# Binding the helical face of the exodeoxyribonuclease 7 small subunit

A phenylalanine stood out in the middle of the site, its ring set in a strip of aliphatic side chains with charged residues along the edges. The target was the exodeoxyribonuclease 7 small subunit from Endomicrobium trichonymphae, and the binder was a three-helix miniprotein of 94 residues. All structures were computed, and every judgement of binding came from a predicted score for the interface, not from measurement.

Target sequence: MNKKQLNFEKSLKKLEEIVSEIENADPDLDKALALFAEGAELIKSCLAKLNETKKKIEVIISSGKTEFFKE

Starting binder: NRIYKLYLARLIRLSILLGEALYDKILKNAPNDKEAKEKLFNKFEKEKEELFKEFKKIAKEDDDDDDEELKEVIEEYRRKVREIRRAYRRARRQ

Structure prediction before any mutation:
């Protein structure tokens, strides 16, 4: 796995932990909103990383060449 | 492409679970204060709408090779957001 995949897996694990905290730890509303905001920001960060990776692959394919790019 | 779409699908499903967890918390712990409930739900809806726009943008830029599977995951997200909104409207009317 390359470095971007490892960071993405860590982000997904953290998201799973955030969901579990809201569901199981029974936080108050202020804590639940803080956890939700953290999760939403992490989701946005993950989407930005995914979109960046997709654009790199599309540029290579669009130039008429097929290459495995680091992944 | 395949790893990218797998990660996107996992991310969308986690976003659904995150939204459901918060919504349940709002329903259980928001007291009879309708203003507080509405304020919290509006913040939730705003965040989910922003995420839906991002998911849809990425899917629109997708080419032909996995269009159906990704499309289904995004439709699942849209259905869940609508279900939460409908449940809130019913609770608000009562």
């Amino acid at each position: 796995m390359n470095k971007k995949q490892l960071n993405f897996e860590k982000s997904l694990k953290k998201l799973e932990e955030i969901v579990s905290e809201i569901e199981n730890a029974d936080p108050d509303l202020d804590k639940a909103l803080a956890l939700f905001a953290e999760g939403a920001e992490l989701i946005k960060s993950c989407l930005a990383k995914l979109n960046e990776t997709k654009k790199k692959i599309e540029v290579i394919i669009s130039s008429g060449k097929t290459e495995f790019f680091k992944e | 492409n395949r790893i990218y779409k797998l990660y996107l699908a996992r991310l969308i499903r986690l976003s659904i679970l995150l939204g459901e967890a918060l919504y349940d918390k709002i329903l259980k712990n928001a007291p009879n204060d309708k203003e507080a409930k509405e304020k919290l739900f509006n913040k939730f809806e705003k965040e989910k709408e922003e995420l839906f726009k991002e998911f849809k943008k990425i899917a629109k830029e997708d080419d032909d090779d996995d269009d159906e599977e990704l499309k289904e995951v995004i439709e699942e997200y849209r259905r869940k957001v609508r279900e939460i909104r409908r449940a809130y409207r019913r609770a608000r009317r009562q």

In the starting model, the binder's first helix laid Leu11, Leu14, Leu18 and Leu22 along the target, the last two against that ring, Phe36. Its second helix covered target Ile43 and Leu47. Each trial was made on, and compared with, the working design, the best found up to then.

## The target loop and the hydrophobic strip

Trial 1 changed binder Lys25 to Ile, and the modelled interaction got weaker. Late in the first helix, the lysine had formed a salt bridge with target Asp26 and a hydrogen bond to the backbone of target Pro27. Isoleucine can make neither, which may have mattered, but the variant could not be placed reliably and was dropped.

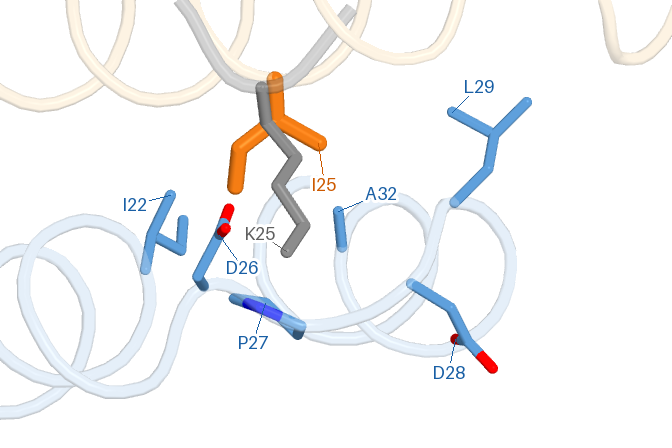
Lys25 to Ile near target Asp26 and Pro27, with the old side chain gray, the new one orange and target residues blue. Only one of the repeated predictions is pictured each time, with dashes for its possible hydrogen bonds; a bond that most other predictions lack is treated as absent in the text.

Trial 2 combined Tyr7 to Glu, Leu11 to Arg and Leu51 to Tyr, and was far inferior by the score. Binder Leu11 had nestled among target Leu12, Ile43, Cys46 and Leu47, while Tyr7 had covered target Phe8 and Leu51 target Ile43. No dependable binding arrangement emerged. Burying a charge at position 11 was a plausible cause, though not an isolated one.

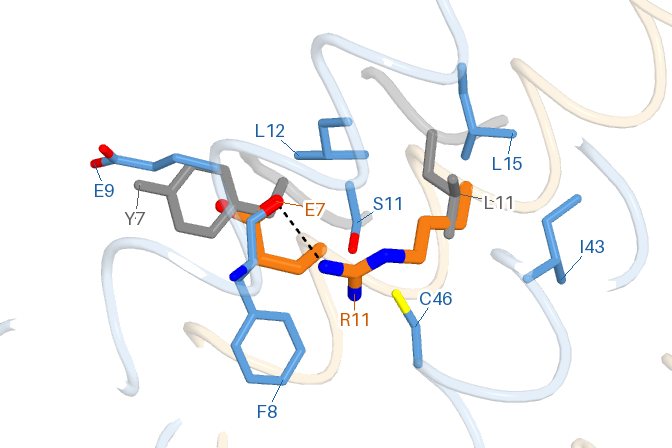
Leu11 to Arg and Tyr7 to Glu among target Phe8, Glu9, Leu12 and Ile43.

With Leu22 to Phe in trial 3, the modelled interaction grew stronger. The leucine had touched target Ala32, Leu33 and Phe36, whereas the new ring concentrated on Phe36, suggesting favorable aromatic packing. Nearby, binder Ile26 gained target Leu29, and binder Lys25 gave up its backbone hydrogen bond and settled against target Ile22 and Glu23. This became the working design.

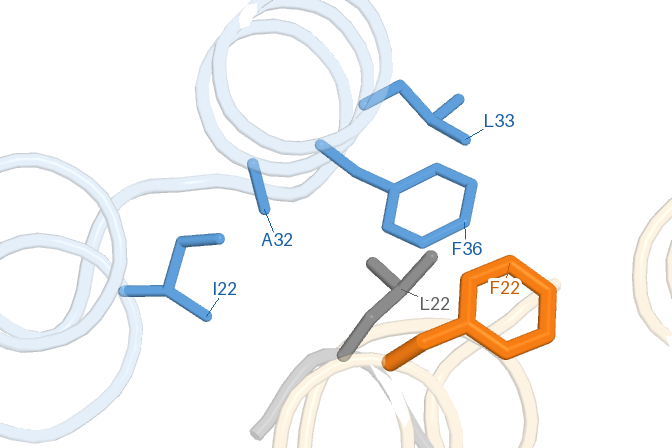
Leu22 to Phe beside target Ala32, Leu33 and Phe36.

Phe22 to Pro, Lys25 to Leu and Leu51 to Met made the modelled interaction much weaker in trial 4. The replaced residues had rested on target Phe36, Ile22 and Ile43, respectively, and the variant's position was uncertain. Proline removed the ring and may have distorted the first helix, although the other substitutions could have contributed.

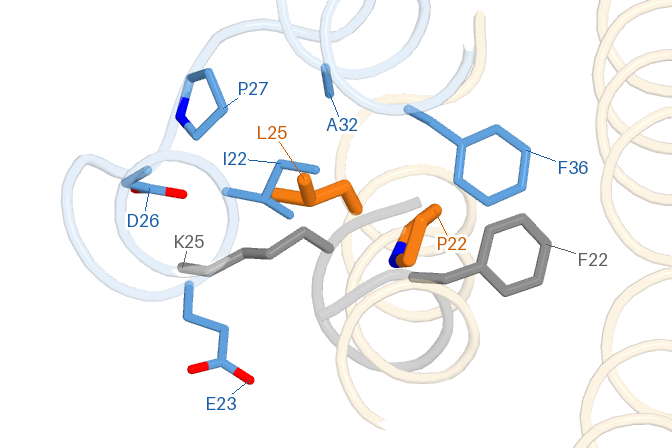
Lys25 to Leu and Phe22 to Pro near target Ile22, Glu23 and Phe36.

## The rim of the site

Trial 5 introduced Tyr4 to Ile, Ala36 to Ile and Val73 to Ala, and was about level by the score. Binder position 4 stayed against target Lys54 and exchanged target Leu50 for Thr53. The other two positions made no lasting contact before or after. None of the substitutions was kept.

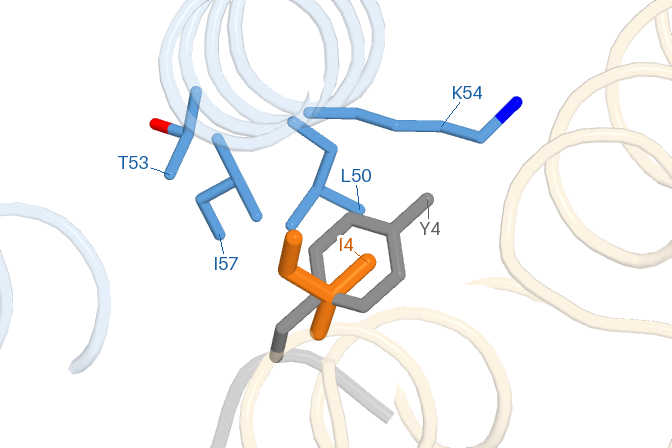
Tyr4 to Ile beside target Leu50, Thr53 and Lys54.

In trial 6, Arg10 to Glu, Lys71 to Asp and Ala87 to Arg gave a design inferior by the score. Binder position 10 lost its salt bridges to target Glu9 and Glu16, and an acid there may have been repelled. The two third-helix substitutions lay off the interface, but indirect effects could not be excluded.

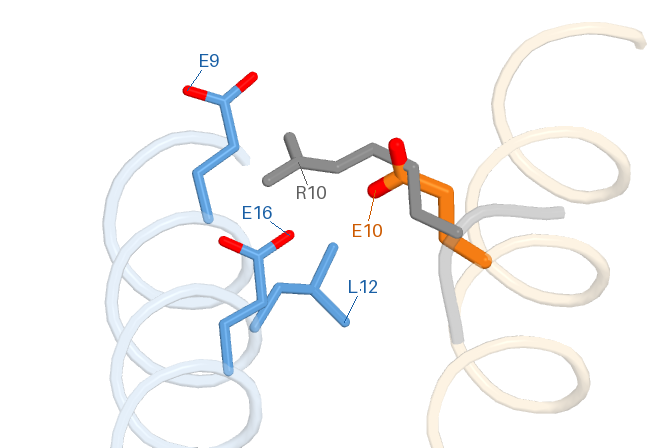
Arg10 to Glu near target Glu9, Leu12 and Glu16.

Trial 7 tried Arg10 to Asn, Phe22 to Thr and Glu61 to Gln, and the modelled interaction weakened. Binder Asn10 made no salt bridges, and Gln61 only grazed target Lys54, where the glutamate had packed. Binder Thr22 still met target Phe36, but offered a smaller surface. Any of these changes could have been responsible.

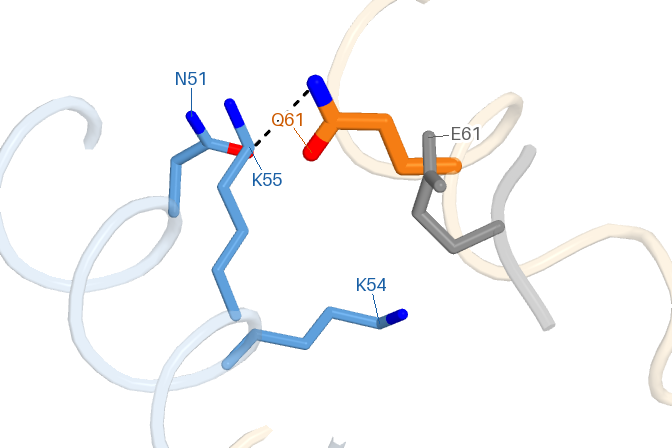
Glu61 to Gln near target Asn51 and Lys54, with the old binder overlaid on the new pose.

## The central face and its loop end

Trial 8 made Leu14 to Tyr, Leu18 to Ala and Glu47 to Asp, and proved far inferior by the score. Binder Leu14 had fitted against target Leu12, Leu15 and Glu16, and Leu18 against target Val19, Phe36 and Gly39; binder Glu47 had been marginal. With no trustworthy model of the complex, crowding at 14 and a cavity at 18 remained only plausible explanations.

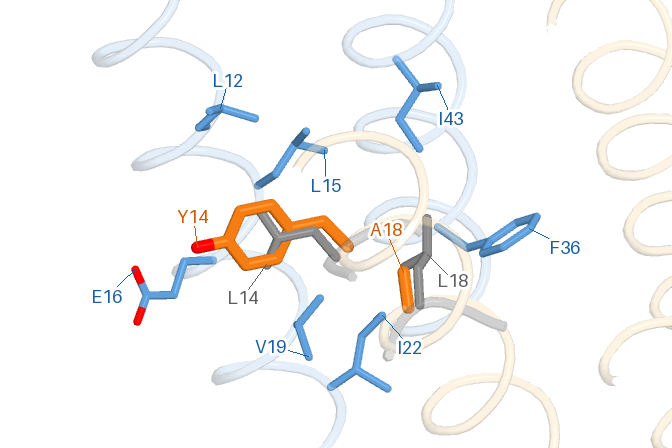
Leu14 to Tyr and Leu18 to Ala facing target Leu15, Val19 and Phe36.

Pairing Ile3 to Leu with Lys25 to Ile in trial 9 weakened the modelled interaction. Binder Leu3 reached target Gln5, and Ile25 lay against target Ile22, Pro27 and Ala32. Binder Phe22 gained target Ala32 and Leu33 as binder Ile26 lost them. These mixed changes did not clearly explain the result.

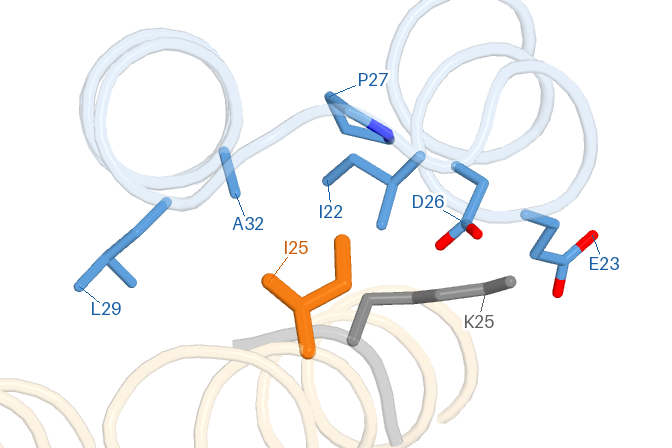
Lys25 to Ile among target Ile22, Pro27 and Ala32.

Trial 10, with Ile26 to Val, Glu47 to Asn and Glu54 to Ile, left the modelled interaction essentially unchanged. The shorter valine kept target Leu29 and Ala32 but lost target Leu33 and Phe36. Binder Asn47 stayed peripheral, Ile54 still met target Leu47, and binder Glu50 gained a possibly compensating salt bridge to target Lys44. The working design stood.

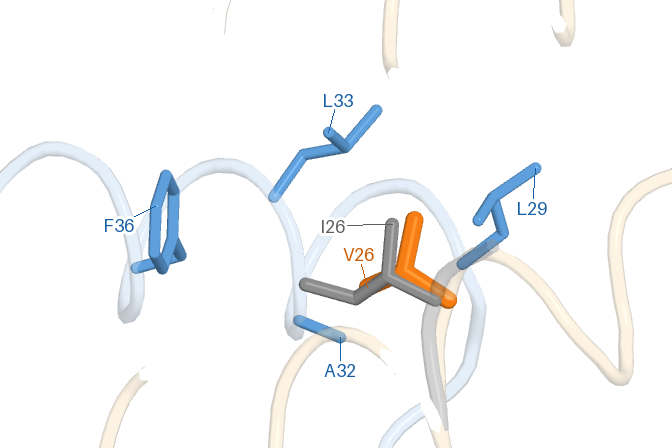
Ile26 to Val beside target Leu29, Ala32, Leu33 and Phe36.

Trial 11 joined Lys25 to Ile, Asn29 to Lys and Phe44 to Leu, and was superior by the score. Where the asparagine had only brushed target Leu29, binder Lys29 packed against it and formed a salt bridge with target Asp26. Binder Ile25 met target Ala32, and Leu44 engaged target Phe36 more fully than its predecessor. A lysine one turn along may have made isoleucine acceptable at 25, though no substitution could be credited alone. All three were carried forward.

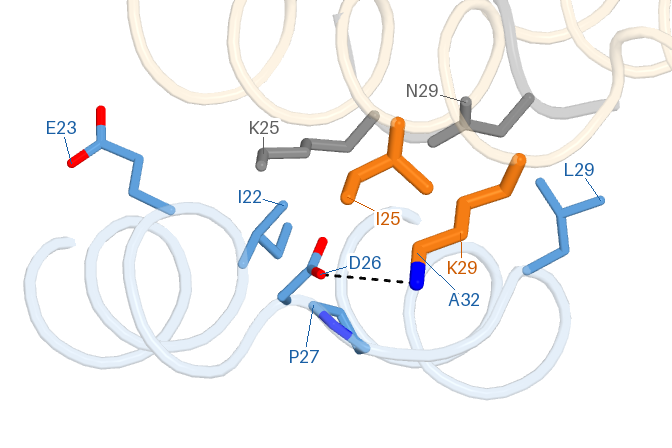
Lys25 to Ile and Asn29 to Lys near target Asp26, Leu29 and Ala32.

## Along the target's two helices

After Arg10 to Pro and Leu51 to Ile in trial 12, the score was about the same, and neither was retained. Binder Pro10 had no stable contact, while Ile51 kept target Ile43 and added target Ala40. The arginine's salt bridges thus appeared dispensable here, unless the added packing offset their loss.

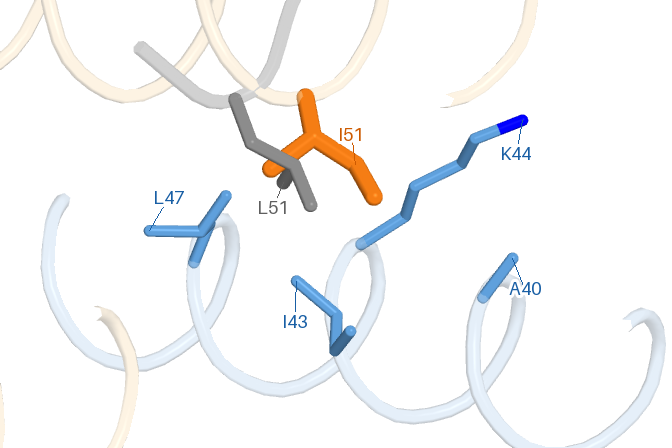
Leu51 to Ile beside target Ala40 and Ile43.

Trial 13 changed Leu8 to Lys and Leu11 to Tyr, and the modelled interaction became far weaker. Binder Leu8 had covered target Leu50, and Leu11 had sat between the target's helices. No reliable placement was found. Together with trial 2, this suggested that position 11 tolerated larger, more polar side chains poorly, though it was never varied alone.

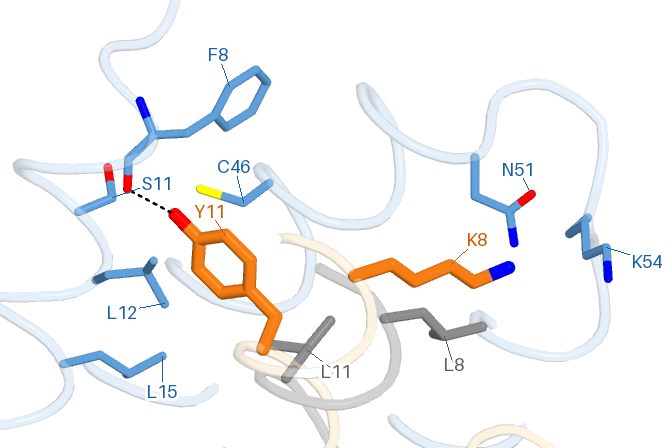
Leu11 to Tyr and Leu8 to Lys near target Phe8, Leu12 and Cys46.

Leu17 to Arg and Ile26 to Phe strengthened the modelled interaction in trial 14. The leucine had scarcely reached target Val19; the arginine lay against it and formed salt bridges with target Glu16 and Glu23. Its long, positively tipped side chain suited a hydrophobic spot between two acids. Binder Phe26 made no persistent contact, so Arg17 seemed the likelier contributor. Both entered the working design.

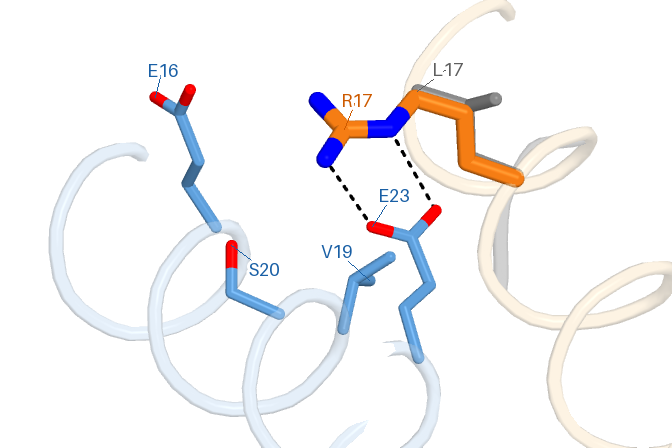
Leu17 to Arg near target Glu16, Val19 and Glu23.

## The two ends of the interface

Trial 15 changed only Ala30 to Asn, which was inferior by the score. This residue, in the loop after the binder's first helix, lost a faint contact with target Leu29, and binder Ile25 left target Asp26. A shift in the loop was possible, but the contacts offered little explanation.

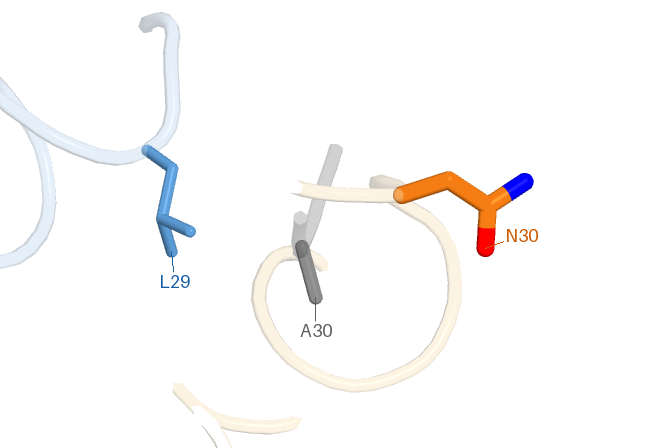
Ala30 to Asn near target Leu29.

In trial 16, Lys29 to Tyr and Leu51 to Glu left the modelled interaction much weaker. Binder Tyr29 rested on target Leu29, without the lysine's salt bridge to target Asp26 or its hydrogen bonds to that loop's backbone. Binder Glu51 still touched target Ile43, now setting a charge against a hydrophobic side chain. Both changes could have been costly.

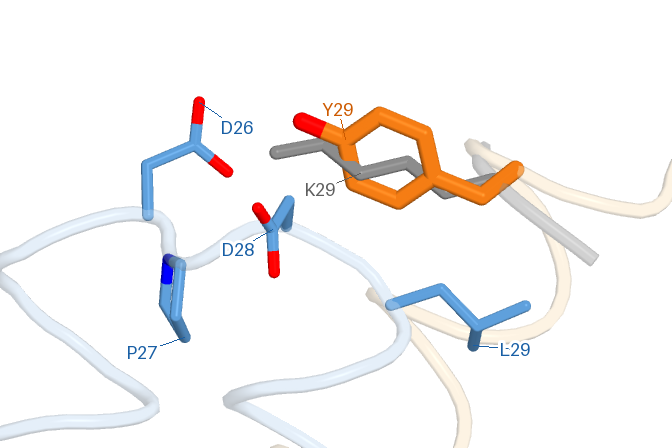
Lys29 to Tyr beside target Asp26, Pro27, Asp28 and Leu29.

Trial 17 brought Tyr7 to Phe and Asp62 to Leu, and came out superior by the score. Binder Phe7 kept target Gln5, Phe8 and Leu12 but lacked the hydrogen bond to target Glu9. Binder Tyr4 moved from target Lys54 to Phe8, and binder Ile58 gained target Leu50, suggesting closer hydrophobic packing. Binder position 62 stayed off the interface, though an indirect effect was possible. Both substitutions were kept.

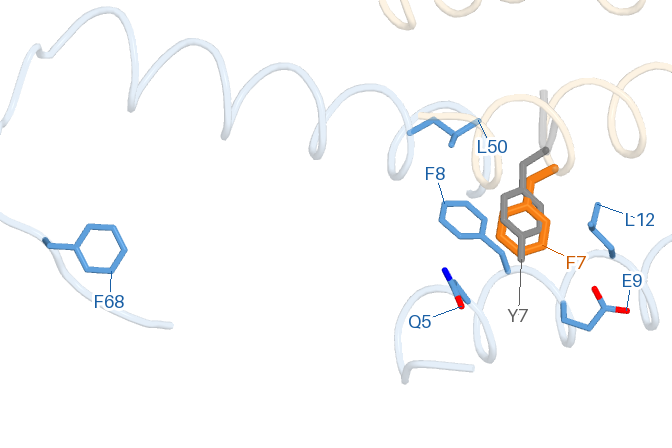
Tyr7 to Phe among target Gln5, Phe8, Glu9 and Leu12.

## The whole interface

The design from trial 17 was the best overall, far superior to the start by the score, with a confidently predicted interface. It carried Phe7, Arg17, Phe22, Ile25, Phe26, Lys29, Leu44 and Leu62.

Final binder: NRIYKLFLARLIRLSIRLGEAFYDIFLKKAPNDKEAKEKLFNKLEKEKEELFKEFKKIAKELDDDDDEELKEVIEEYRRKVREIRRAYRRARRQ

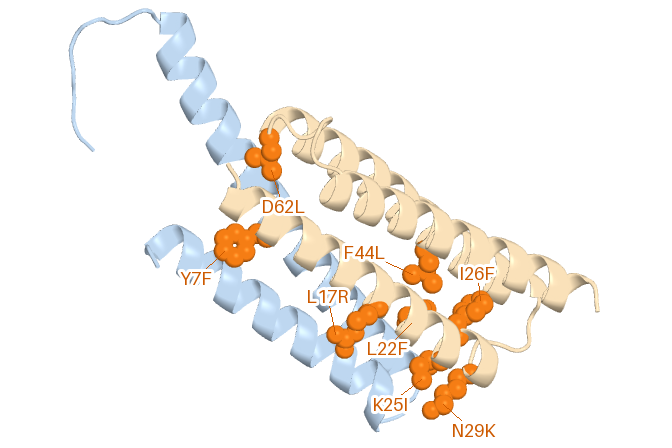
The final complex, with the target pale blue, the binder pale orange and side chains that differ from the start as orange spheres.

The predictions favored a hydrophobic stripe on the binder's first helix: leucines at 8, 11, 14 and 18, with phenylalanine at 7 against target Phe8 and at 22 against target Phe36. Of the retained substitutions, only Phe22 was tested alone. Nonpolar side chains at binder positions 44, 51, 55 and 58 extended the cover over target Phe36, Ile43 and Leu47. At the edges, the models preferred positive charge, with arginine at 17 between target Glu16 and Glu23, and lysine at 29 against the target's Asp26 loop.

The predictions disfavored designs that put charge or polar bulk into the leucine stripe or position 51, shrank position 18, replaced the ring at 22 with proline or threonine, or left neither 25 nor 29 as lysine. Most of these warnings rested on combined substitutions.